# Minibinder design against a universal stress protein

The target was a universal stress protein from a Candidatus Rokubacteria bacterium, possibly one domain of it, and the binder was a 65-residue miniprotein.

Target sequence: MLGDAASPTPFGPQEALMTTAASTMPFKRILVPVDGSDHGFHAARTAARLARAFDAKLTLLTVYDAPSAALGEPNYSAALSQALDHARGLIDEARQAVRDAGGPEPEVEWLGGSPADTIIEVAKDGGYDLIVMGTHGRGRLTAALLGSVSNAVAARAGRPVLVVGDGR

Starting binder: DEETVEFDLPRRKKKGKPSPGRLVFPYRLFEEILESEEDGEEYEEFREMLEKIVEVMAEAEEEEE

The predicted pose of the binder on its target:
């Protein structure tokens, strides 16, 4: 339907039609869920290289376990603080992985919830056109390569999902 | 849940090793690309996109060795 150009360009329709091949690339916003696994950081590095190649924006997302309200205070607040500290650490590591791979400075997001549902909601609400995820497998593209989260996201997100092996 | 098309990406640099990745594409979106009115222009863009992904992943393999 619409081309890749944002609604109206400052240079008029003729110049928009003559833009480079980079302006026609399909991916503009890439979402990378990061769970602290080596596979997740490998996916972040791969996504960084893809974002550079497609001139796309990159967002890192970590989904933390929201503690149960049944814990009560002070255990609820302590558990939440720990989850948020862990999420910040994962995001910081993923940002470094993106920098090391030469990727653009990513946007960052951390949210509480169940992983697959949260990833799907963020991808839809934020208008992401590619999700890049790691695997739980032994670095082979077998049934074990698609963990429960990546399998659920791929089936339900309504947009392309790149599942990255471990590179070995 | 919706139907998907899966594209196992070939490995260019390390033949015999498992595929470096798999692109899982919603069939609905792939069908729209195939039905494009512009004489297959969107299909050609799709193929170029896949090739670029493969090249990026092949370059990453070299850099990470």
């Amino acid at each position: 339907m619409l081309g890749d150009a944002a609604s109206p360009t400052p240079f008029g329709p003729q110049e928009a039609l003559m833009t480079t091949a980079a302006s026609t690339m399909p991916f503009k916003r890439i979402l990378v869920p990061v769970d602290g696994s080596d596979h997740g950081f490998h996916a972040a590095r791969t996504a960084a290289r893809l974002a550079r190649a497609f001139d796309a924006k990159l967002t890192l997302l970590t989904v933390y376990d929201a503690p149960s309200a049944a814990l009560g205070e002070p255990n609820y607040s302590a558990a939440l603080s720990q989850a948020l500290d862990h999420a910040r650490g994962l995001i910081d590591e993923a940002r470094q992985a993106v920098r090391d791979a030469g990727g653009p400075e990513p946007e960052v997001e951390w949210l509480g919830g169940s992983p697959a549902d949260t990833i799907i909601e963020v991808a839809k609400d934020g208008g992401y056109d590619l999700i890049v995820m790691g695997t739980h497998g032994r670095g082979r593209l077998t049934a074990a390569l698609l963990g429960s989260v990546s399998n659920a996201v791929a089936a339900r997100a309504g947009r392309p999902v790149l599942v990255v092996g471990d590179g070995r | 849940d919706e139907e998907t098309v899966e594209f196992d990406l070939p490995r260019r640099k390390k033949k015999g090793k498992p595929s470096p990745g798999r692109l899982v594409f919603p069939y609905r979106l792939f069908e729209e690309i195939l039905e494009s009115e512009e004489d297959g222009e969107e299909y050609e863009e799709f193929r170029e996109m896949l090739e670029k992904i493969v090249e990026v992943m092949a370059e990453a393999e070299e850099e990470e060795e």

The site had two main parts. The binder's second strand paired with the target strand around Val161 and Val163, while its second helix lay across the target helix bearing Thr46, Arg49, Leu50 and Phe54.

All structures and effects on binding described here were computed, not measured. Each round applied several binder mutations at once to the best design so far, so no outcome could be assigned to one mutation alone.

## Round 1

Put simply, Gly21Ala, Arg22Ile and Ala60Val were predicted to make the binder stick more tightly. Ala21 placed a methyl group against target Leu162 and Val164, which glycine had at most skimmed. Ile22 kept the backbone hydrogen bond to target Val163 and reached target Leu141 and Thr142. Val60 made only faint contacts.

The pose shifted, bringing binder Ile53 and Met57 onto the target strand. The added nonpolar contact probably outweighed a lost salt bridge between binder Glu64 and target Arg49. All three mutations were carried forward.

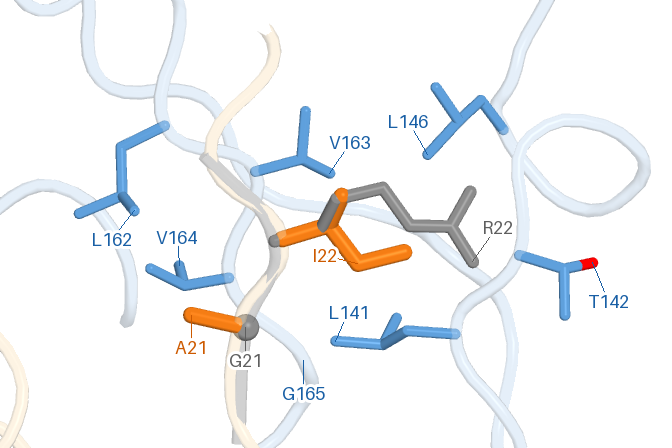
Arg22Ile and Gly21Ala near target Leu141, Thr142 and Leu162 to Gly165, with old side chains gray, new ones orange and target residues blue. In every panel, a dashed line is a polar contact in that particular model; the text follows the consensus of the predictions, so the two can differ.

## Round 2

With Glu2Leu, Glu6Asp, Lys17Gly and Phe46Val, predicted binding was far worse, and the variant was dropped. No reliable pose emerged. Glu2 had bonded to target Ala155 through its backbone, and the other three had only grazed the target, so the contacts did not explain the result.

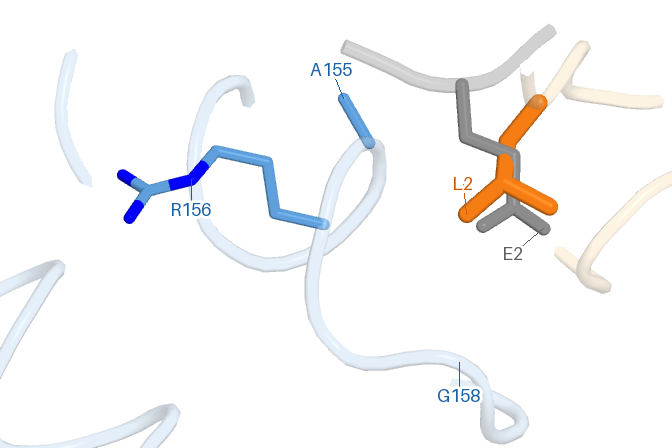
Glu2Leu with target Ala155, Arg156 and Gly158.

## Round 3

Bearing Thr4Leu, Val24Phe and Glu63Met, the binder was expected to bind more strongly. Leu4 firmed up a marginal contact with target Ala154. Phe24 retained the backbone bond to target Val161 and extended from target Ala154 to Leu146 and Val163, a nonpolar patch suited to an aromatic ring. Met63 traded a salt bridge with target Arg49 for contact with target Arg45 and Ala101.

The pose moved again, and fuller nonpolar coverage may have supplied the gain. This became the best design so far.

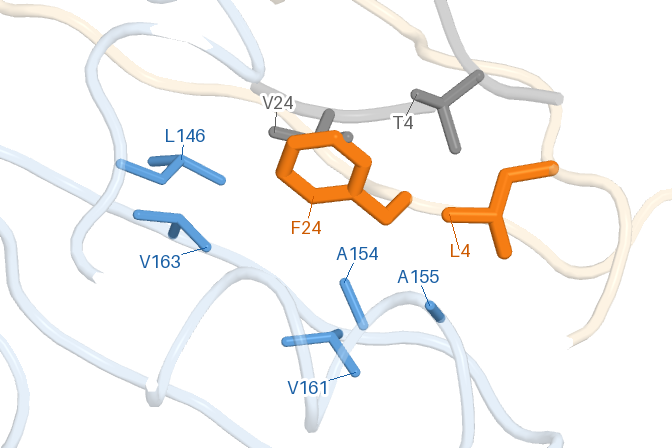
Val24Phe and Thr4Leu with target Leu146, Ala154, Ala155, Val161 and Val163.

## Round 4

What Phe25Val, Phe30Tyr, Met49Lys and Met63Ala did, in the prediction, was boost binding. Like methionine, Lys49 lay against target Phe27 and Phe54, but it added hydrogen bonds to target Ser23 and the backbone of target Met25. A long carbon chain with a polar tip plausibly suited this boundary between aromatic rings and loop.

As the pose shifted, Val25 met target Met25 instead of Pro160, which binder Leu29 now contacted. Tyr30 had no lasting contact, and Ala63 gave up those of methionine. All four mutations were kept.

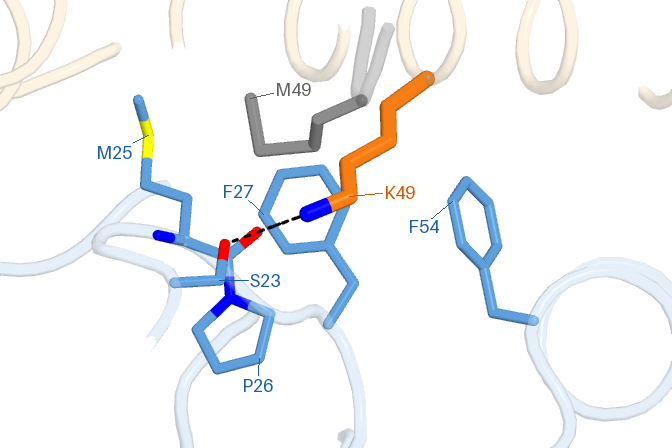
Met49Lys with target Ser23, Met25, Pro26, Phe27 and Phe54.

## Round 5

With Leu4Ala, Ala21Ile, Leu29Trp and Glu59Gln included, the binder was predicted to fall far short of the best design so far. Ala4 lost most of leucine's contact with target Ala154 and Ala155. Ile21 only brushed target Val164, where alanine had fitted snugly. Trp29 added contact with target Met25, and Gln59 stayed peripheral. Binder Arg28 also lost its hydrogen bond to the backbone of target Gly158, suggesting a looser fit there. The set was discarded.

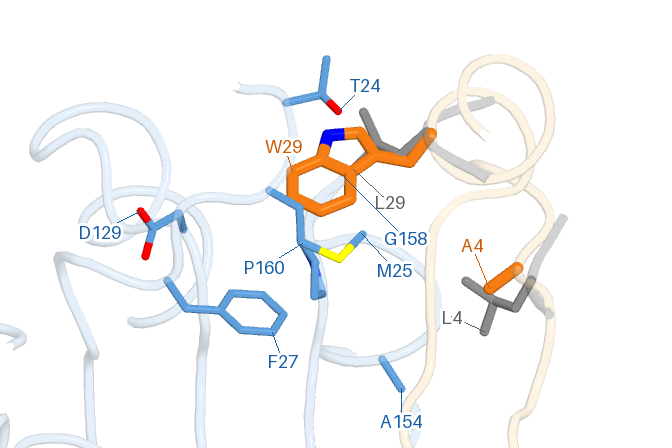
Leu29Trp and Leu4Ala with target Thr24, Met25, Ala154, Gly158 and Pro160.

## Round 6

In the calculations, Pro18Tyr, Ala21Gln, Phe24Leu and Glu64Asp weakened binding, and none was kept. Gln21 exchanged nonpolar contact with target Val164 for a hydrogen bond to the backbone of target Gly165. Leu24 no longer reached target Leu146 or Val163. The shorter Asp64 lost glutamate's hydrogen bond to target His42 and salt bridge to target Arg45, while Tyr18 found no steady partner. Which losses mattered remained unclear.

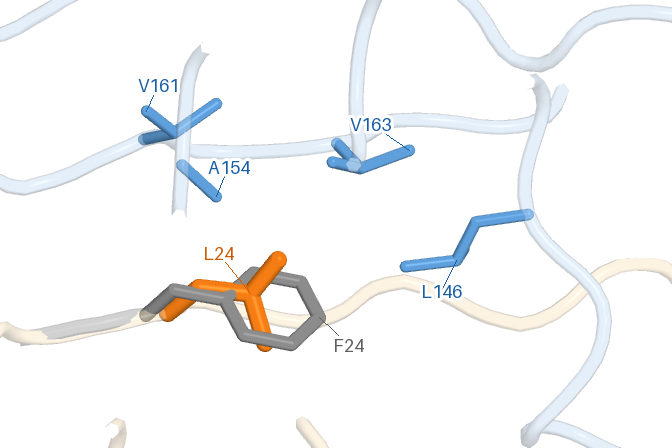
Phe24Leu with target Leu146, Ala154, Val161 and Val163.

## Round 7

In short, Leu4Trp, Val25Tyr and Phe46Met were predicted to make the binder stick far less tightly. Trp4 reached no new target residues despite its size. Tyr25 moved from target Met25 to Pro160, and Met46 lost phenylalanine's contact with target Met25. Binder Leu29 came off target Thr24 and Pro160, and binder Arg28 again lost its bond, so the larger rings may have displaced the binder's first helix. The variant was set aside.

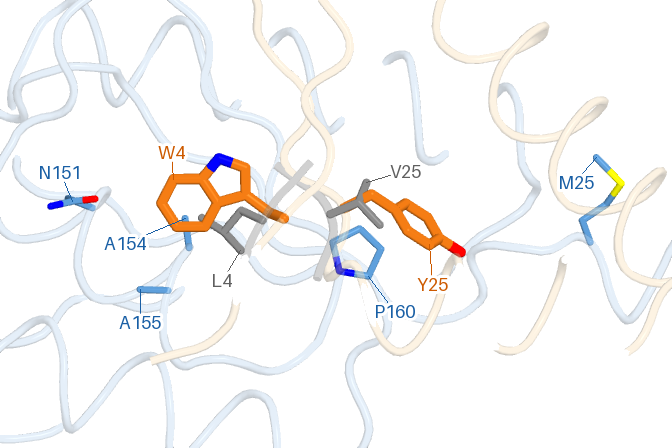
Leu4Trp and Val25Tyr with target Met25, Asn151, Ala154, Ala155 and Pro160.

## Round 8

For Pro18Thr, Leu29Met and Glu55Asp, predicted binding was about equal to that of the best design so far, which stayed in place. Thr18 gained a hydrogen bond to the backbone of target Gly139 and touched target Arg140. Met29, nonpolar and flexible, preserved contact with target Thr24 and Pro160 and added target Met25. Position 55 had no stable contact either way. The extra contacts brought no evident benefit.

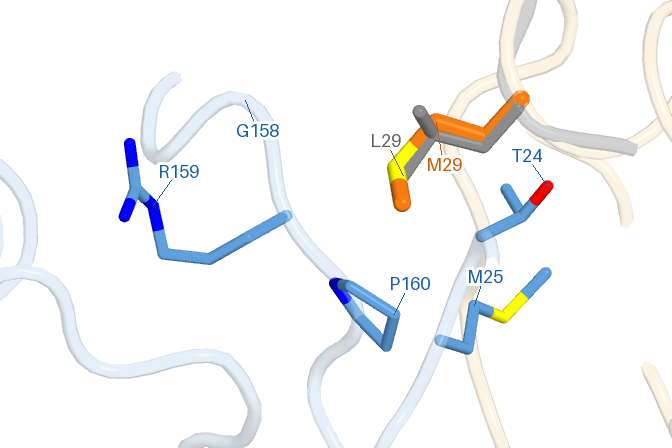
Leu29Met with target Thr24, Met25 and Gly158 to Pro160.

## Round 9

Carrying Leu29Val, Glu38Asp and Glu64Ala, the binder was expected to bind with about the same strength, and the mutations were not adopted. Val29 still met target Thr24, swapping target Pro160 for Met25. Asp38 lost contact with target Thr20, and Ala64 lost the links to target His42 and Arg45. Those polar links thus looked dispensable, and their loss alone seemed unlikely to explain round 6.

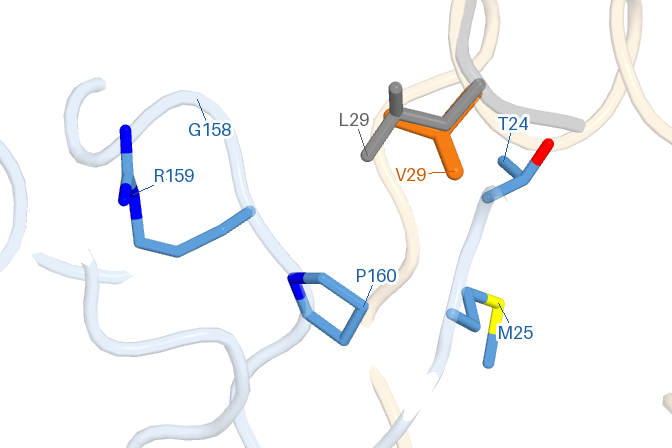
Leu29Val with target Thr24, Met25 and Gly158 to Pro160.

## Round 10

The computed effect of Glu32Ser, Ile33Arg, Lys49Ile and Val60Asn was to reduce binding sharply. Ile49 stayed against target Phe27 and Phe54, but its side chain could not make lysine's hydrogen bonds. Ser32 lost a hydrogen bond to target Thr24, and Arg33 gave up most of isoleucine's nonpolar contact with target Thr24 and Met25. Asn60 gained hydrogen bonds to target Thr46 and Arg49, which apparently could not offset a weaker hold on the target's N-terminal loop. All four were dropped.

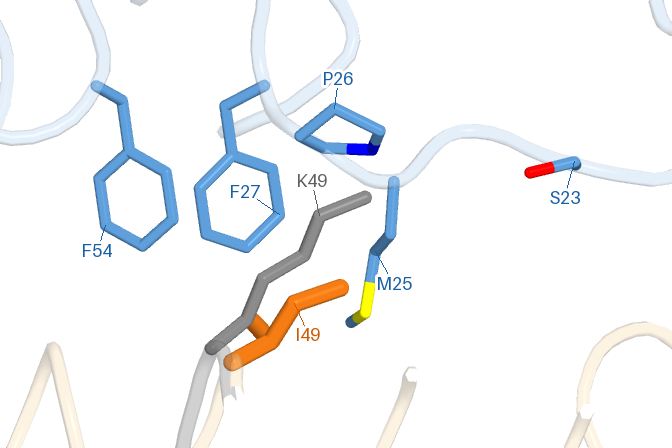
Lys49Ile with target Ser23, Met25, Pro26, Phe27 and Phe54.

## Round 11

With Leu29Gly, Glu42Ala, Lys49Tyr and Glu59Lys present, the binder was predicted to underperform the best design so far, which was retained. Gly29 had no side chain to cover target Thr24 and Pro160, and Ala42 lost glutamate's hydrogen bonds to target Thr24. Tyr49 touched target Met25 and Phe54 but lacked lysine's hydrogen bonds, while Lys59 remained marginal. Binder Arg28 lost its bond too. The same target loop seemed less well secured.

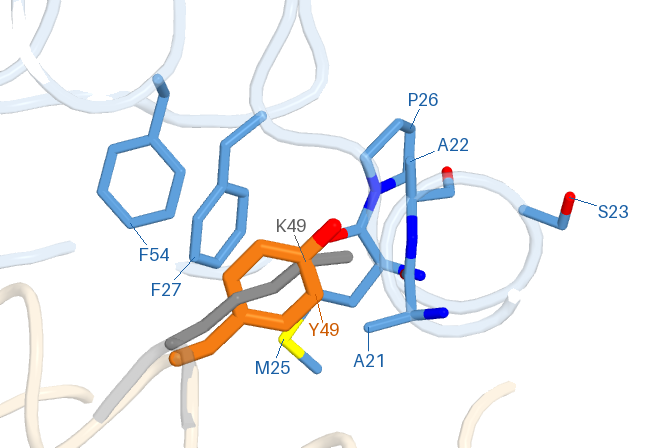
Lys49Tyr with target Ser23, Met25, Phe27 and Phe54.

## Round 12

In the calculations, Pro18Glu, Phe24Val and Met57Leu left binding essentially unchanged, and they were not kept. Glu18 reached target Gly139 and Arg140, while Leu57 loosened contact with target Thr46 and Val164. Val24 lost target Leu146 and Val163 but held target Ala154 and the backbone bond to target Val161. Unless Glu18 compensated, the aromatic ring mattered less than its contacts had suggested.

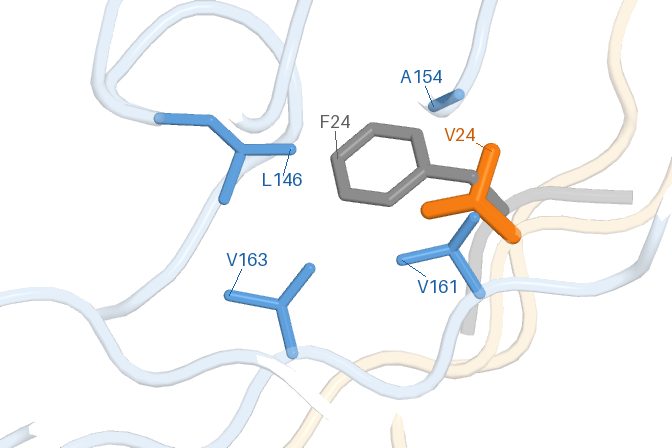
Phe24Val with target Leu146, Ala154, Val161 and Val163.

## Round 13

Simply put, Glu2Asp, Leu4Ile, Glu32Lys and Glu59Ile were predicted to leave the binder sticking much as before. Asp2 kept the backbone bond to target Ala155, and Ile4, similar in size to leucine, still rested on that residue. Ile59 settled against target Arg49. Lys32 lost the hydrogen bond to target Thr24, suggesting that this bond was not essential. The best design so far was unchanged.

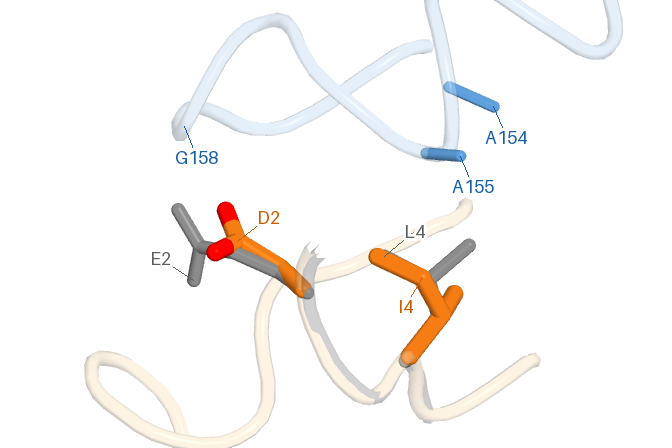
Leu4Ile and Glu2Asp with target Ala154, Ala155 and Gly158.

## Round 14

For Leu23Glu, Phe24Leu and Arg28Gln, the predicted outcome was far worse, and the variant was rejected. It had no dependable pose. Leu23 had rested on target Leu162, where a charge would probably be costly to bury. The other mutations removed the ring covering target Leu146 and the arginine bonded to target Gly158.

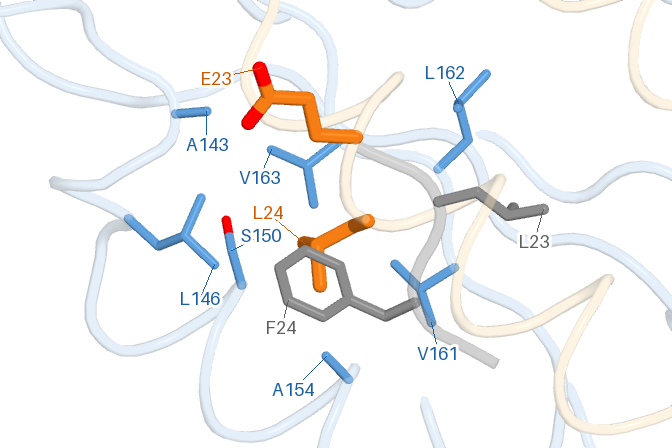
Phe24Leu and Leu23Glu, overlaid on the earlier design's pose, with target Leu146, Ala154 and Val161 to Val163.

## Round 15

Bearing Glu2Lys, Pro18Glu, Ile53Pro and Ala63Thr, the binder was expected to bind far less strongly, and it was dropped. It could not be placed reliably on the target. Pro53 was the likeliest cause, since proline disrupts helices and isoleucine had nestled among target Leu50, Phe54 and Leu162. Glu18 had been tolerated in round 12 and position 63 was peripheral, though the charge reversal at position 2 could have contributed.

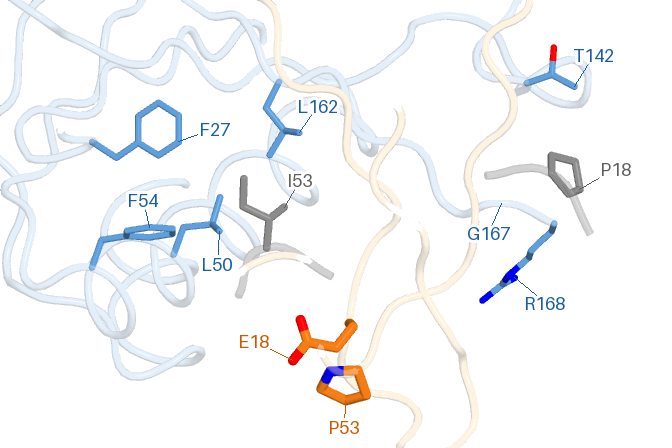
Ile53Pro and Pro18Glu, overlaid on the earlier design's pose, with target Phe27, Leu50, Phe54, Leu162 and Gly167.

## Round 16

What Pro20Val, Leu29Ser and Val60Arg did was greatly reduce predicted binding. Val20 kept the backbone bond to target Gly165 and added contact with target Thr135. Small, polar Ser29 lost target Thr24 and Pro160. Arg60 lost target Thr46, perhaps repelled by target Arg45 and Arg49. The pose shifted, and binder Ala21, Val25 and Pro26 each lost a contact. Nothing was carried forward.

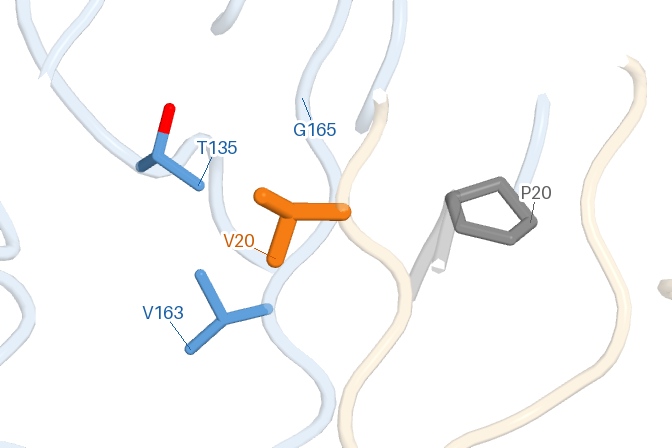
Pro20Val with target Thr135, Val163 and Gly165.

## Round 17

With Glu32Tyr, Ile53Met and Glu64Lys included, the binder was predicted to trail the best design so far, and the set was discarded. Met53 kept target Phe54 but exchanged target Leu50 and Leu162 for Phe27 and Leu130. Tyr32 and Lys64 lost polar bonds that had seemed dispensable earlier. A poorer fit at position 53, or a positive charge near target Arg45, was therefore the more plausible explanation.

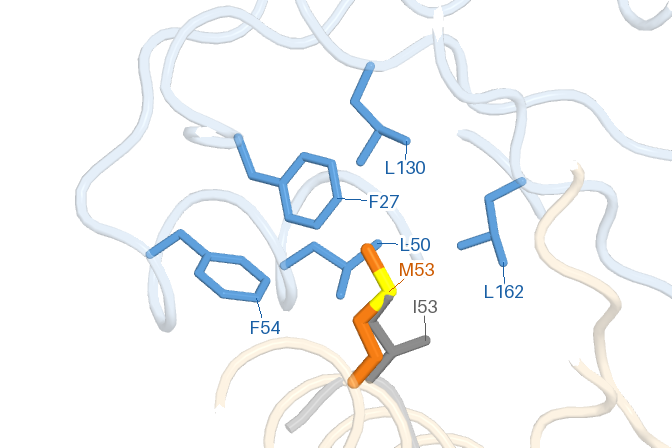
Ile53Met with target Phe27, Leu50, Phe54, Leu130 and Leu162.

## The best design

The round 4 design was the best overall, with far better predicted binding than the start and a confidently modelled interface. It carried Thr4Leu, Gly21Ala, Arg22Ile, Val24Phe, Phe25Val, Phe30Tyr, Met49Lys, Ala60Val and Glu63Ala.

Final binder: DEELVEFDLPRRKKKGKPSPAILFVPYRLYEEILESEEDGEEYEEFREKLEKIVEVMAEVEEAEE

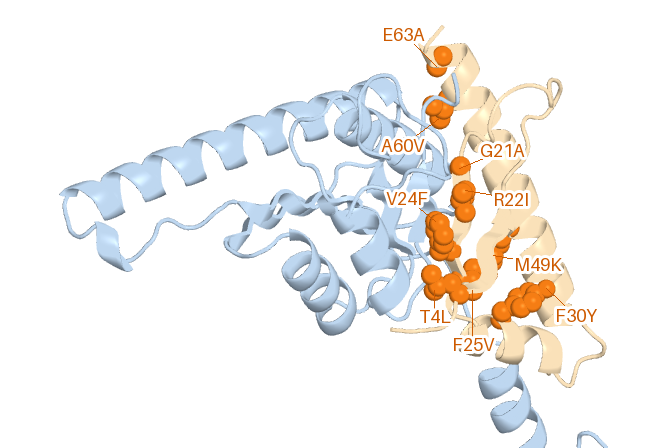
The final complex, with the target pale blue, the binder pale orange and side chains that differ from the start as orange spheres.

## What the target wanted

The predictions favored a binder strand paired with target Val161, Val163 and Gly165 and lined with nonpolar side chains: a small Ala21, Ile22, Leu23, phenylalanine or valine at 24, and Val25. Beside it, they favored an intact helix with Ile53 against target Leu50, Phe54 and Leu162, and Val60 against target Thr46.

Along the target's N-terminal loop, they favored Lys49, which combined nonpolar contact with hydrogen bonds, together with Ile33 and Phe46 against target Met25. Medium-sized nonpolar residues suited binder positions 4 and 29. Binder Arg28 lost its bond to target Gly158 only in variants predicted to be weaker, whereas the polar bonds of binder Glu32 and Glu64 appeared optional.

With the caveat that mutations always came in groups, the predictions argued against very small or very bulky residues at binder positions 4 and 29, larger ones at 21, a charge at 23, replacing Lys49, polar residues at 60 and proline within the second helix.